Changing a minibinder against ParB

The target is the chromosome partitioning protein ParB from Vibrio.

Target sequence: MAKQQYGEINDGVRSVWDIERIWTLAEALPTEEIAIDDICGPDEVTWFSLDGPLPTCRNIAKHCERIINADLSYPVILTEDFRVFDGMHRIAKCIMEGRTTIQAKRFPTNPEPDQVQEIDSK

Starting binder: SIEDVFKLYEEQYEKMQTMSFDEYKKELLKHIEDYEKEFKDVDPEAANMIKVLKDRVEKIEDPKDKQKLFVRFFLLVVAVVRAMKKNPKLN

Predicted structure:
């Protein structure tokens, strides 16, 4: 089973977090209602792109099912910058349903990444 | 049918690359309006979701944001698929 990960690139460095570890660390965070308009990334959800997974009927159906069946009782997990560690399908469901807030846990300071890689500029 | 909705979205990927911003936006809005009409009397809640999601597509006015049309249209596809599952006679 593929391991879920979240990644960011800053200043030529790629940082990667394992989502299972993020959920464990998030247990200590309070759950709060956060305005969806404050969350970075929902309008830029890129399950499909020129450089990534293509929008085949199979891939479209997979993401449709995940959004339709998303369980909103689980809070989304946000980075310190209000980006999405986990829960993009739940956010998509909220947007589709016209909701303005979502239950979330946010790290005030991000935990240390699980992997750090310099992006080779040479 | 639900598969026809998936095929419609699959086709939008190529159209995003080949159509002008204005033509692409106009075509997407036509599809959305057709779906809104399809559900208006059968599932008014679904039609209202489609209308709200239509507004999110209409607000994209910068040609540089053409890819956002494709991204935002995906949630329309999801809403339509969910509505079709609730209303199997419309498939």
């Amino acid at each position: 089973m593929a391991k879920q990960q979240y990644g960011e690139i800053n200043d030529g460095v790629r940082s990667v977090w394992d989502i299972e570890r993020i959920w464990t660390l998030a247990e200590a965070l309070p759950t709060e209602e956060i305005a969806i308009d404050d969350i970075c990334g929902p309008d830029e959800v890129t399950w499909f792109s020129l450089d990534g997974p293509l929008p085949t009927c199979r891939n479209i159906a997979k993401h449709c099912e995940r959004i339709i069946n998303a369980d909103l009782s689980y809070p989304v997990i946000l980075t310190e910058d209000f980006r999405v560690f986990d829960g993009m399908h739940r956010i998509a469901k909220c947007i589709m349903e016209g909701r303005t807030t979502i239950q979330a846990k946010r790290f005030p300071t991000n935990p240390e990444p699980d992997q750090v890689q310099e992006i080779d500029s040479k | 049918s639900i598969e026809d909705v998936f095929k419609l979205y699959e086709e939008q990927y190529e159209k995003m690359q080949t159509m002008s911003f204005d033509e692409y936006k106009k075509e997407l809005l036509k599809h959305i309006e057709d779906y809104e009409k399809e559900f208006k009397d059968v599932d008014p809640e679904a039609a209202n979701m489609i209308k709200v999601l239509k507004d999110r597509v209409e607000k994209i006015e910068d040609p540089k944001d053409k890819q956002k049309l494709f991204v935002r249209f995906f949630l329309l596809v999801v809403a339509v698929v969910r509505a079709m599952k609730k209303n199997p006679k419309l498939n």

All structures and binding effects here, however plausible, are predictions rather than measurements.

Trial 1 makes V71N and K85L in the binder's fourth helix, where Val71 touches the target's Asp43 and Lys85 has no steady partner. The variant is predicted to engage the target far less strongly than the starting design. Asn71 hydrogen-bonds to target Thr46 and Leu85 grazes Ile68, but two binder contacts with Met96 and a salt bridge to Glu97 disappear, perhaps outweighing those gains.

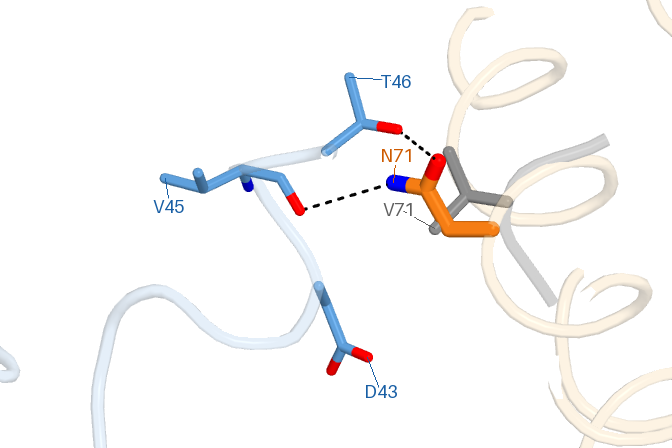
V71N beside target Asp43, Val45 and Thr46, with the old side chain gray, the new one orange and target residues blue. Here and below, any dashes link polar atoms that lie close in one sampled model; the description keeps to bonds found in a majority of the models.

Trial 2 makes E10Q and M16A in the first helix. Glu10 only brushes the target around Pro55, and Met16 makes no steady contact. Modelled in complex, the variant seems a stronger binder, and it becomes the template for further changes. Gln10 meets target Leu54 and hydrogen-bonds to the Pro55 backbone, while Ala16 touches Leu50. A neutral amide may suit this largely nonpolar loop better than a charge, though either change could be responsible.

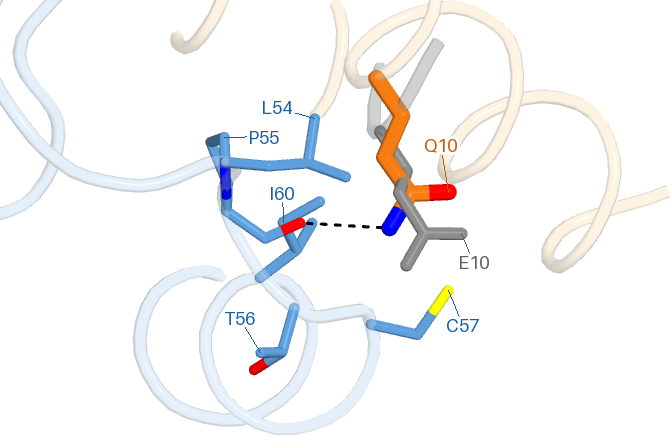
E10Q near target Leu54, Pro55 and Ile60.

Trial 3 tries Y9F and R82K. Tyr9 rests against the target's Phe48, Pro55 and Ile60, and Arg82 against Ile68. The predicted result is a large setback. Both replacements keep those partners, and Lys82 adds a salt bridge to target Glu97. Binder Gln10 and Tyr13 lose some loop contacts, but the size of the drop is unexplained.

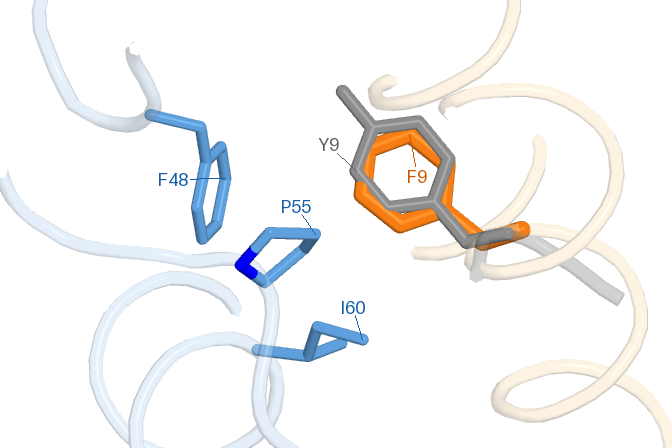
Y9F with target Phe48, Pro55 and Ile60.

Trial 4 combines E3M, F70L and V71N. Glu3 has no steady partner, Phe70 lies along target residues 48 to 50, and Val71 touches Asp43. Predicted affinity stands above the template's, so this variant takes its place. Met3 reaches target Cys57, Leu70 keeps Leu50, and Asn71 hydrogen-bonds to the backbone of Pro42 and Glu44. V71N also featured in the first trial, so its value may depend on its neighbours.

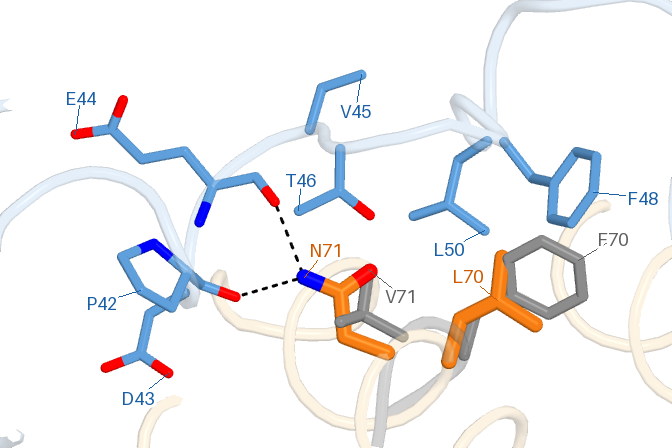
V71N and F70L near target Pro42, Glu44, Phe48 and Leu50.

Trial 5 introduces Y13R, E14R and F74K. Tyr13 fits into the target loop from Phe48 to Pro55, Glu14 touches Leu54, and Phe74 sits among Trp47, Phe48, His63, Cys64 and Ile67. The variant is predicted to engage far less strongly than the template, and it has no reliable placement. Replacing two well-surrounded aromatic rings with charges is probably costly.

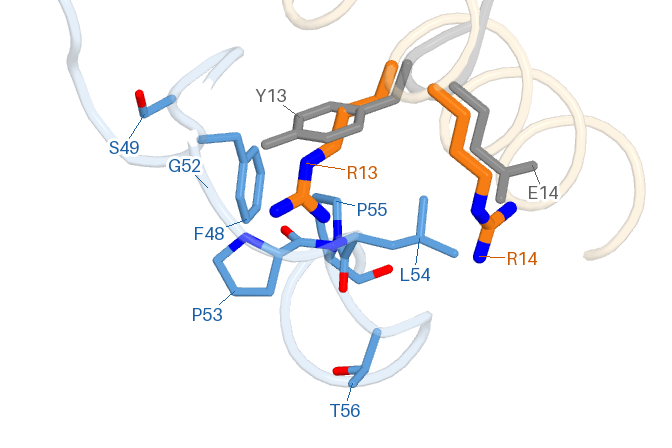
Y13R and E14R, laid onto the template's pose, near target Phe48, Leu54 and Pro55.

Trial 6 makes Y13L, Q17W and A79R. Tyr13 forms hydrogen bonds with the target loop's backbone, as does Gln17 at Leu50, while Ala79 touches Met96. As modelled, this seems a much weaker binder, with an uncertain position. Leucine cannot make tyrosine's side-chain hydrogen bonds, and the two larger residues may crowd the interface.

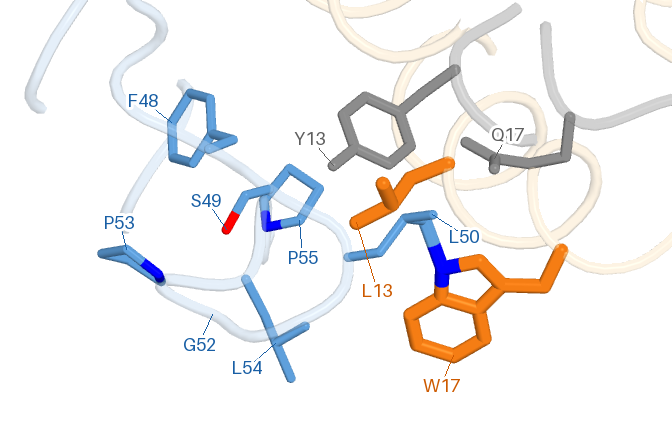
Y13L and Q17W along the target loop from Phe48 to Pro55.

Trial 7 pairs Y9F with V80T. Tyr9 now contacts the target's Phe48 and Ile60, and Val80 has no steady partner. The prediction is roughly neutral, and the template stays. Phe9 keeps both contacts and Thr80 gains none. The hydroxyl at position 9 appears dispensable, which casts suspicion on R82K in trial 3, although that template differed.

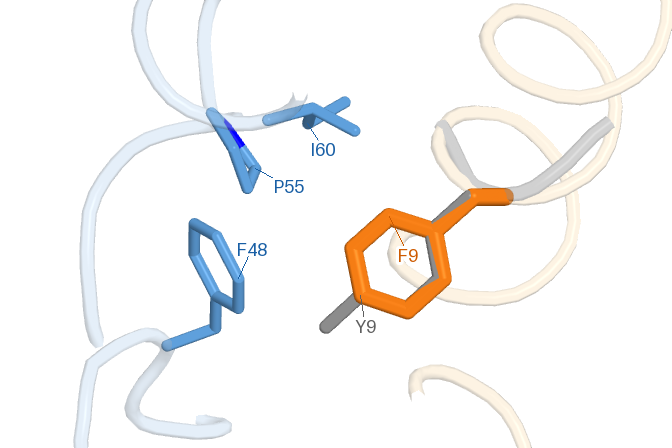
Y9F against target Phe48, Pro55 and Ile60.

Trial 8 makes M3Y, Q10A and K66E. Met3 touches the target's Cys57, Gln10 meets Leu54, Pro55 and Ile60, and Lys66 touches Leu50. Computed affinity falls below the template's. Tyr3 keeps its partner, but Ala10 loses the hydrogen bond, Glu66 loses steady contact, and binder Tyr13 gives up two hydrogen bonds. A looser hold on the loop is the likely cause.

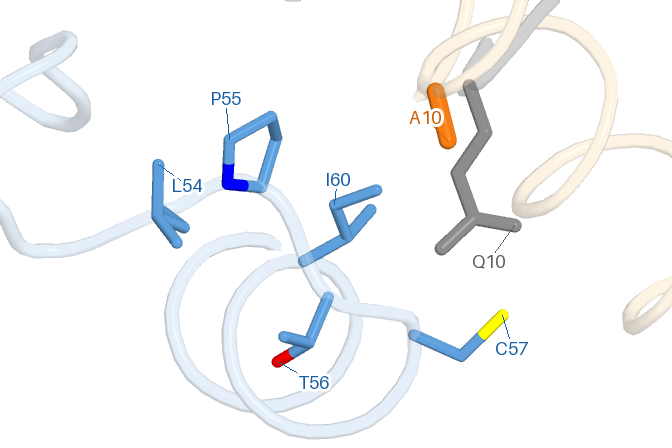
Q10A near target Leu54, Pro55 and Ile60.

Trial 9 tries Y13H, N71L and V78Y. Tyr13 and Asn71 both bond to target backbone, while Val78 nestles among the target's Cys64, Ile67, Ile68 and Met96. The variant is expected to engage much less strongly than the template. His13 reaches less of the loop, Leu71 trades hydrogen bonds for nonpolar contact, and Tyr78 loses Cys64, perhaps because it cannot sit as deeply.

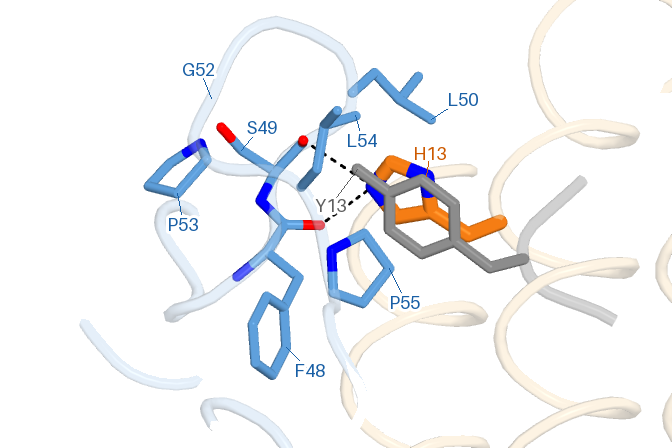
Y13H beside the target loop from Phe48 to Pro55.

Trial 10 combines E14F, V78F and A79Q. Glu14 touches the target's Leu54, Val78 occupies its nonpolar pocket, and Ala79 adjoins Met96. The modelled variant seems a far weaker binder and cannot be positioned with confidence. Added bulk at neighbouring positions 78 and 79 may hold the fourth helix away from the target.

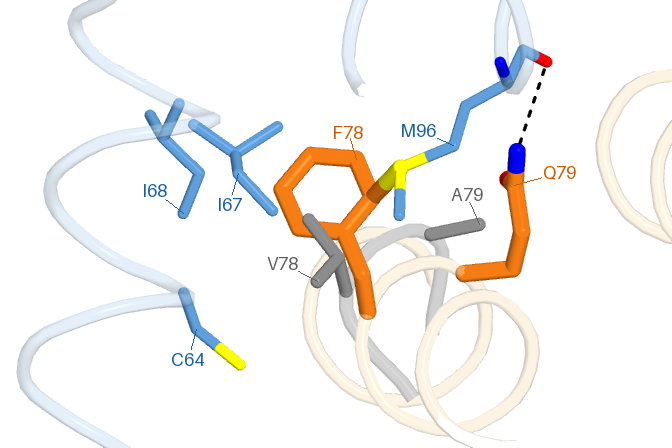
V78F and A79Q by target Cys64, Ile67, Ile68 and Met96.

Trial 11 makes Q67M, A79I and R82I. Gln67 hydrogen-bonds to the target's Phe48 and Leu50 backbone, Ala79 touches Met96, and Arg82 lies against Ile68 and pairs with Glu97. The forecast is a major setback. Both isoleucines touch target Met96, but the salt bridge is gone and Met67 has no steady partner. Nonpolar contact seemingly fails to replace these polar links.

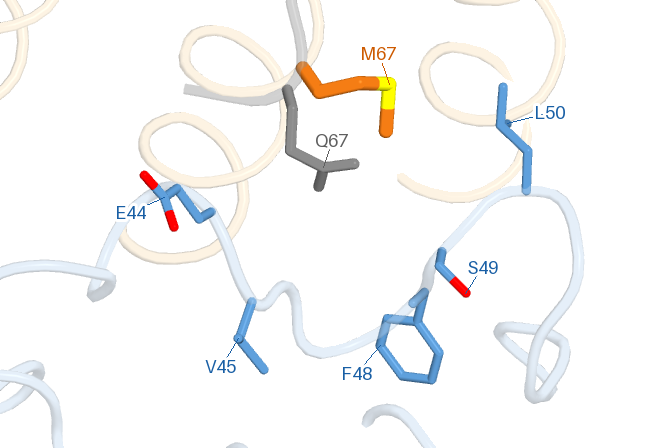
Q67M near target Val45, Phe48 and Leu50.

Trial 12 pairs F6W with Q67L. Phe6 covers the target's Cys57, Ile60 and Ala61, and Gln67 bonds to the loop backbone. Predicted affinity stands far below the template's. Trp6 loses target Cys57, and Leu67 merely grazes Thr46. As in the previous trial, removing the glutamine amide may matter.

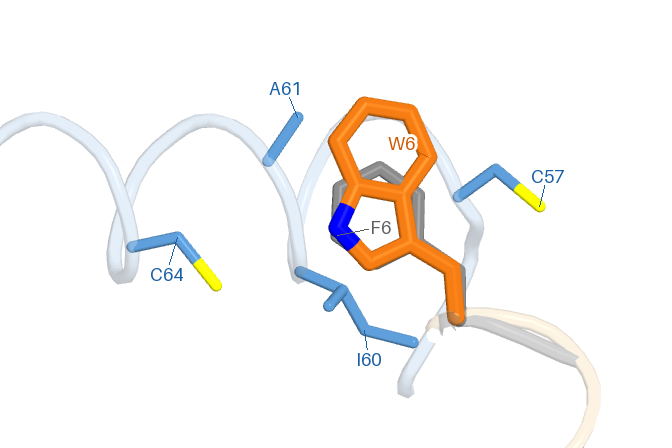
F6W with target Cys57, Ile60, Ala61 and Cys64.

Trial 13 introduces L70M, L75I and A79G. Leu70 touches the target's Leu50, Leu75 meets Ala92, Ile95 and Met96, and Ala79 also meets Met96. The variant is predicted to engage about as strongly as the template, which is retained. Ile75 keeps all its partners, while Met70 and Gly79 make little or no contact, suggesting those two positions contribute modestly.

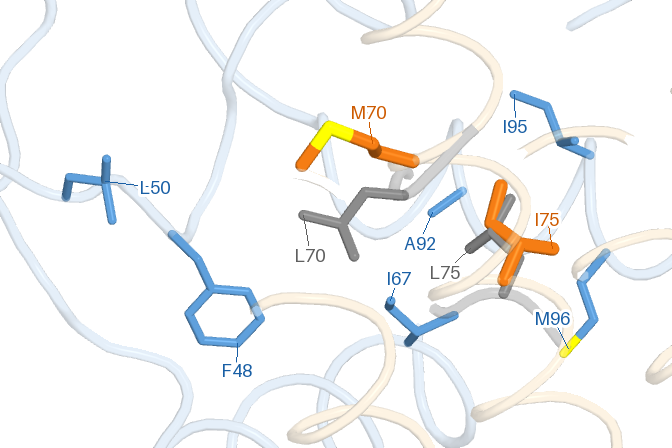
L75I and L70M near target Leu50, Ala92, Ile95 and Met96.

Trial 14 makes Y9I, E14D and L75V. Tyr9 contacts the target's Phe48 and Ile60, Glu14 touches Leu54, and Leu75 lies against the helix bearing Ile95. In the model this appears a much weaker binder, with no dependable arrangement on the target. All three side chains shrink, possibly leaving gaps.

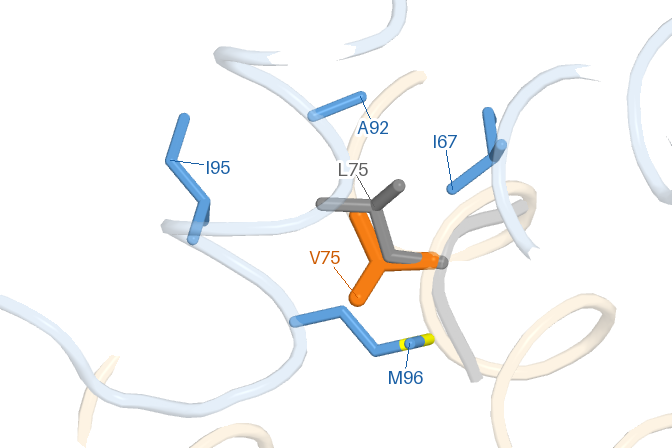
L75V, laid onto the template's pose, near target Ala92, Ile95 and Met96.

Trial 15 tries M49Q and V78L. Met49, in the third helix, touches the target's Met96 and Glu97, and Val78 sits between Cys64 and Met96. The computed outcome is a severe setback, leaving the binder's placement unclear. Even leucine may overfill the pocket, though a polar residue at 49 could also be responsible.

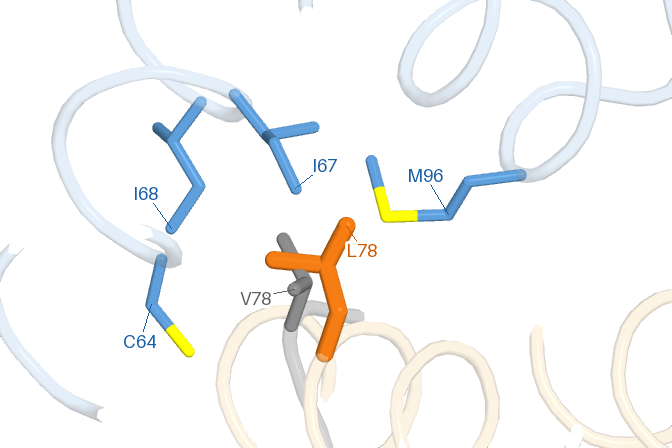
V78L among target Cys64, Ile67, Ile68 and Met96.

Trial 16 combines F6M, M49I and V52L. Phe6 covers the target's Cys57, Ile60 and Ala61, Met49 meets Met96 and Glu97, and Val52 skims Gly98. Predicted affinity is about level with the template's, and nothing is carried forward. Met6 retains target Ile60 and Ala61, Ile49 retains Met96, and Leu52 stays peripheral. These sites apparently accept some other nonpolar shapes.

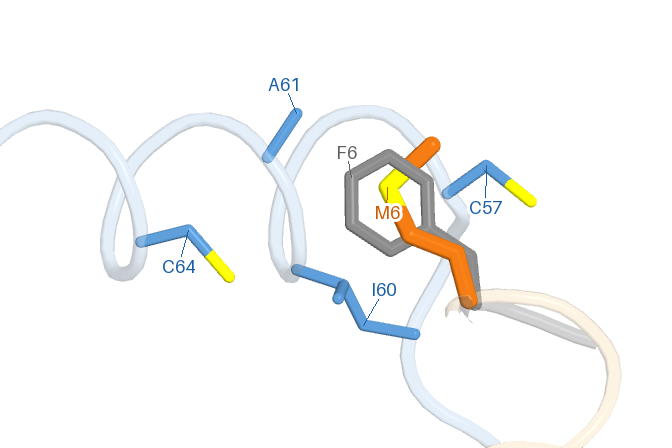
F6M with target Cys57, Ile60, Ala61 and Cys64.

Trial 17 makes Y13S, A16V and A79L. Tyr13 spans the target loop, Ala16 brushes Leu50, and Ala79 touches Met96. The variant is predicted to engage far less strongly than the template. Leu79 keeps its partner, but Val16 has none and Ser13 only grazes target Pro55. Serine has a hydroxyl but presumably lacks the reach and surface of tyrosine.

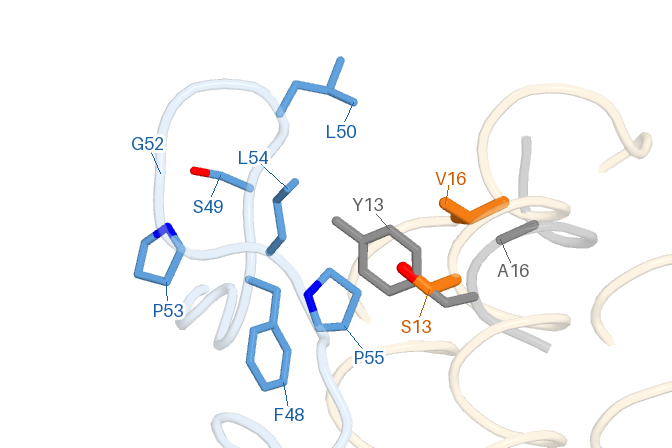
Y13S and A16V along the target loop from Phe48 to Pro55.

The best design overall comes from trial 4. It carries E3M, E10Q, M16A, F70L and V71N, has a confidently modelled interface, and is predicted to bind better than the start.

Final binder: SIMDVFKLYQEQYEKAQTMSFDEYKKELLKHIEDYEKEFKDVDPEAANMIKVLKDRVEKIEDPKDKQKLLNRFFLLVVAVVRAMKKNPKLN

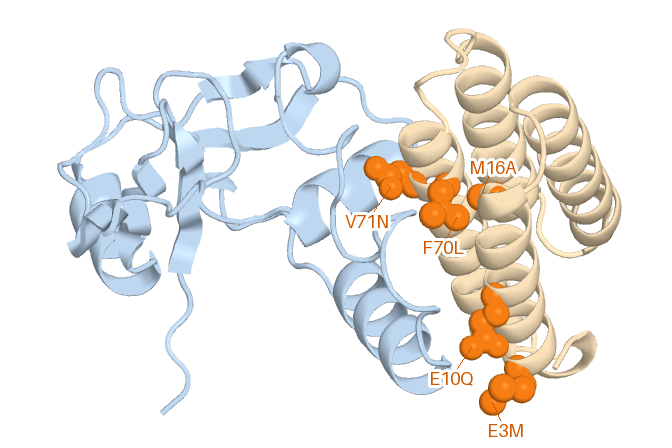
The final complex, with the target pale blue, the binder pale orange and side chains that differ from the start as orange spheres.

The predictions favor a binder whose first and fourth helices combine nonpolar contact with hydrogen bonds to the target's loop backbone from Pro42 to Pro55. Tyrosine at binder position 13 supplies both, supported by the amides of Gln10, Gln67 and, in this setting, Asn71. The target's nonpolar surface appears to suit aromatic rings at binder positions 9 and 74, a nonpolar residue at 6, leucine or isoleucine at 75, and a compact valine at 78. At the edges, binder Lys68 and Arg72 pair with target Asp43, Arg82 with Glu97, and Lys85 with Glu65.

The predictions discourage replacing Tyr13 or Arg82, making position 67 nonpolar, enlarging 78 or 79, and burying a charge at 74. Because every trial combines changes, each preference remains an inference.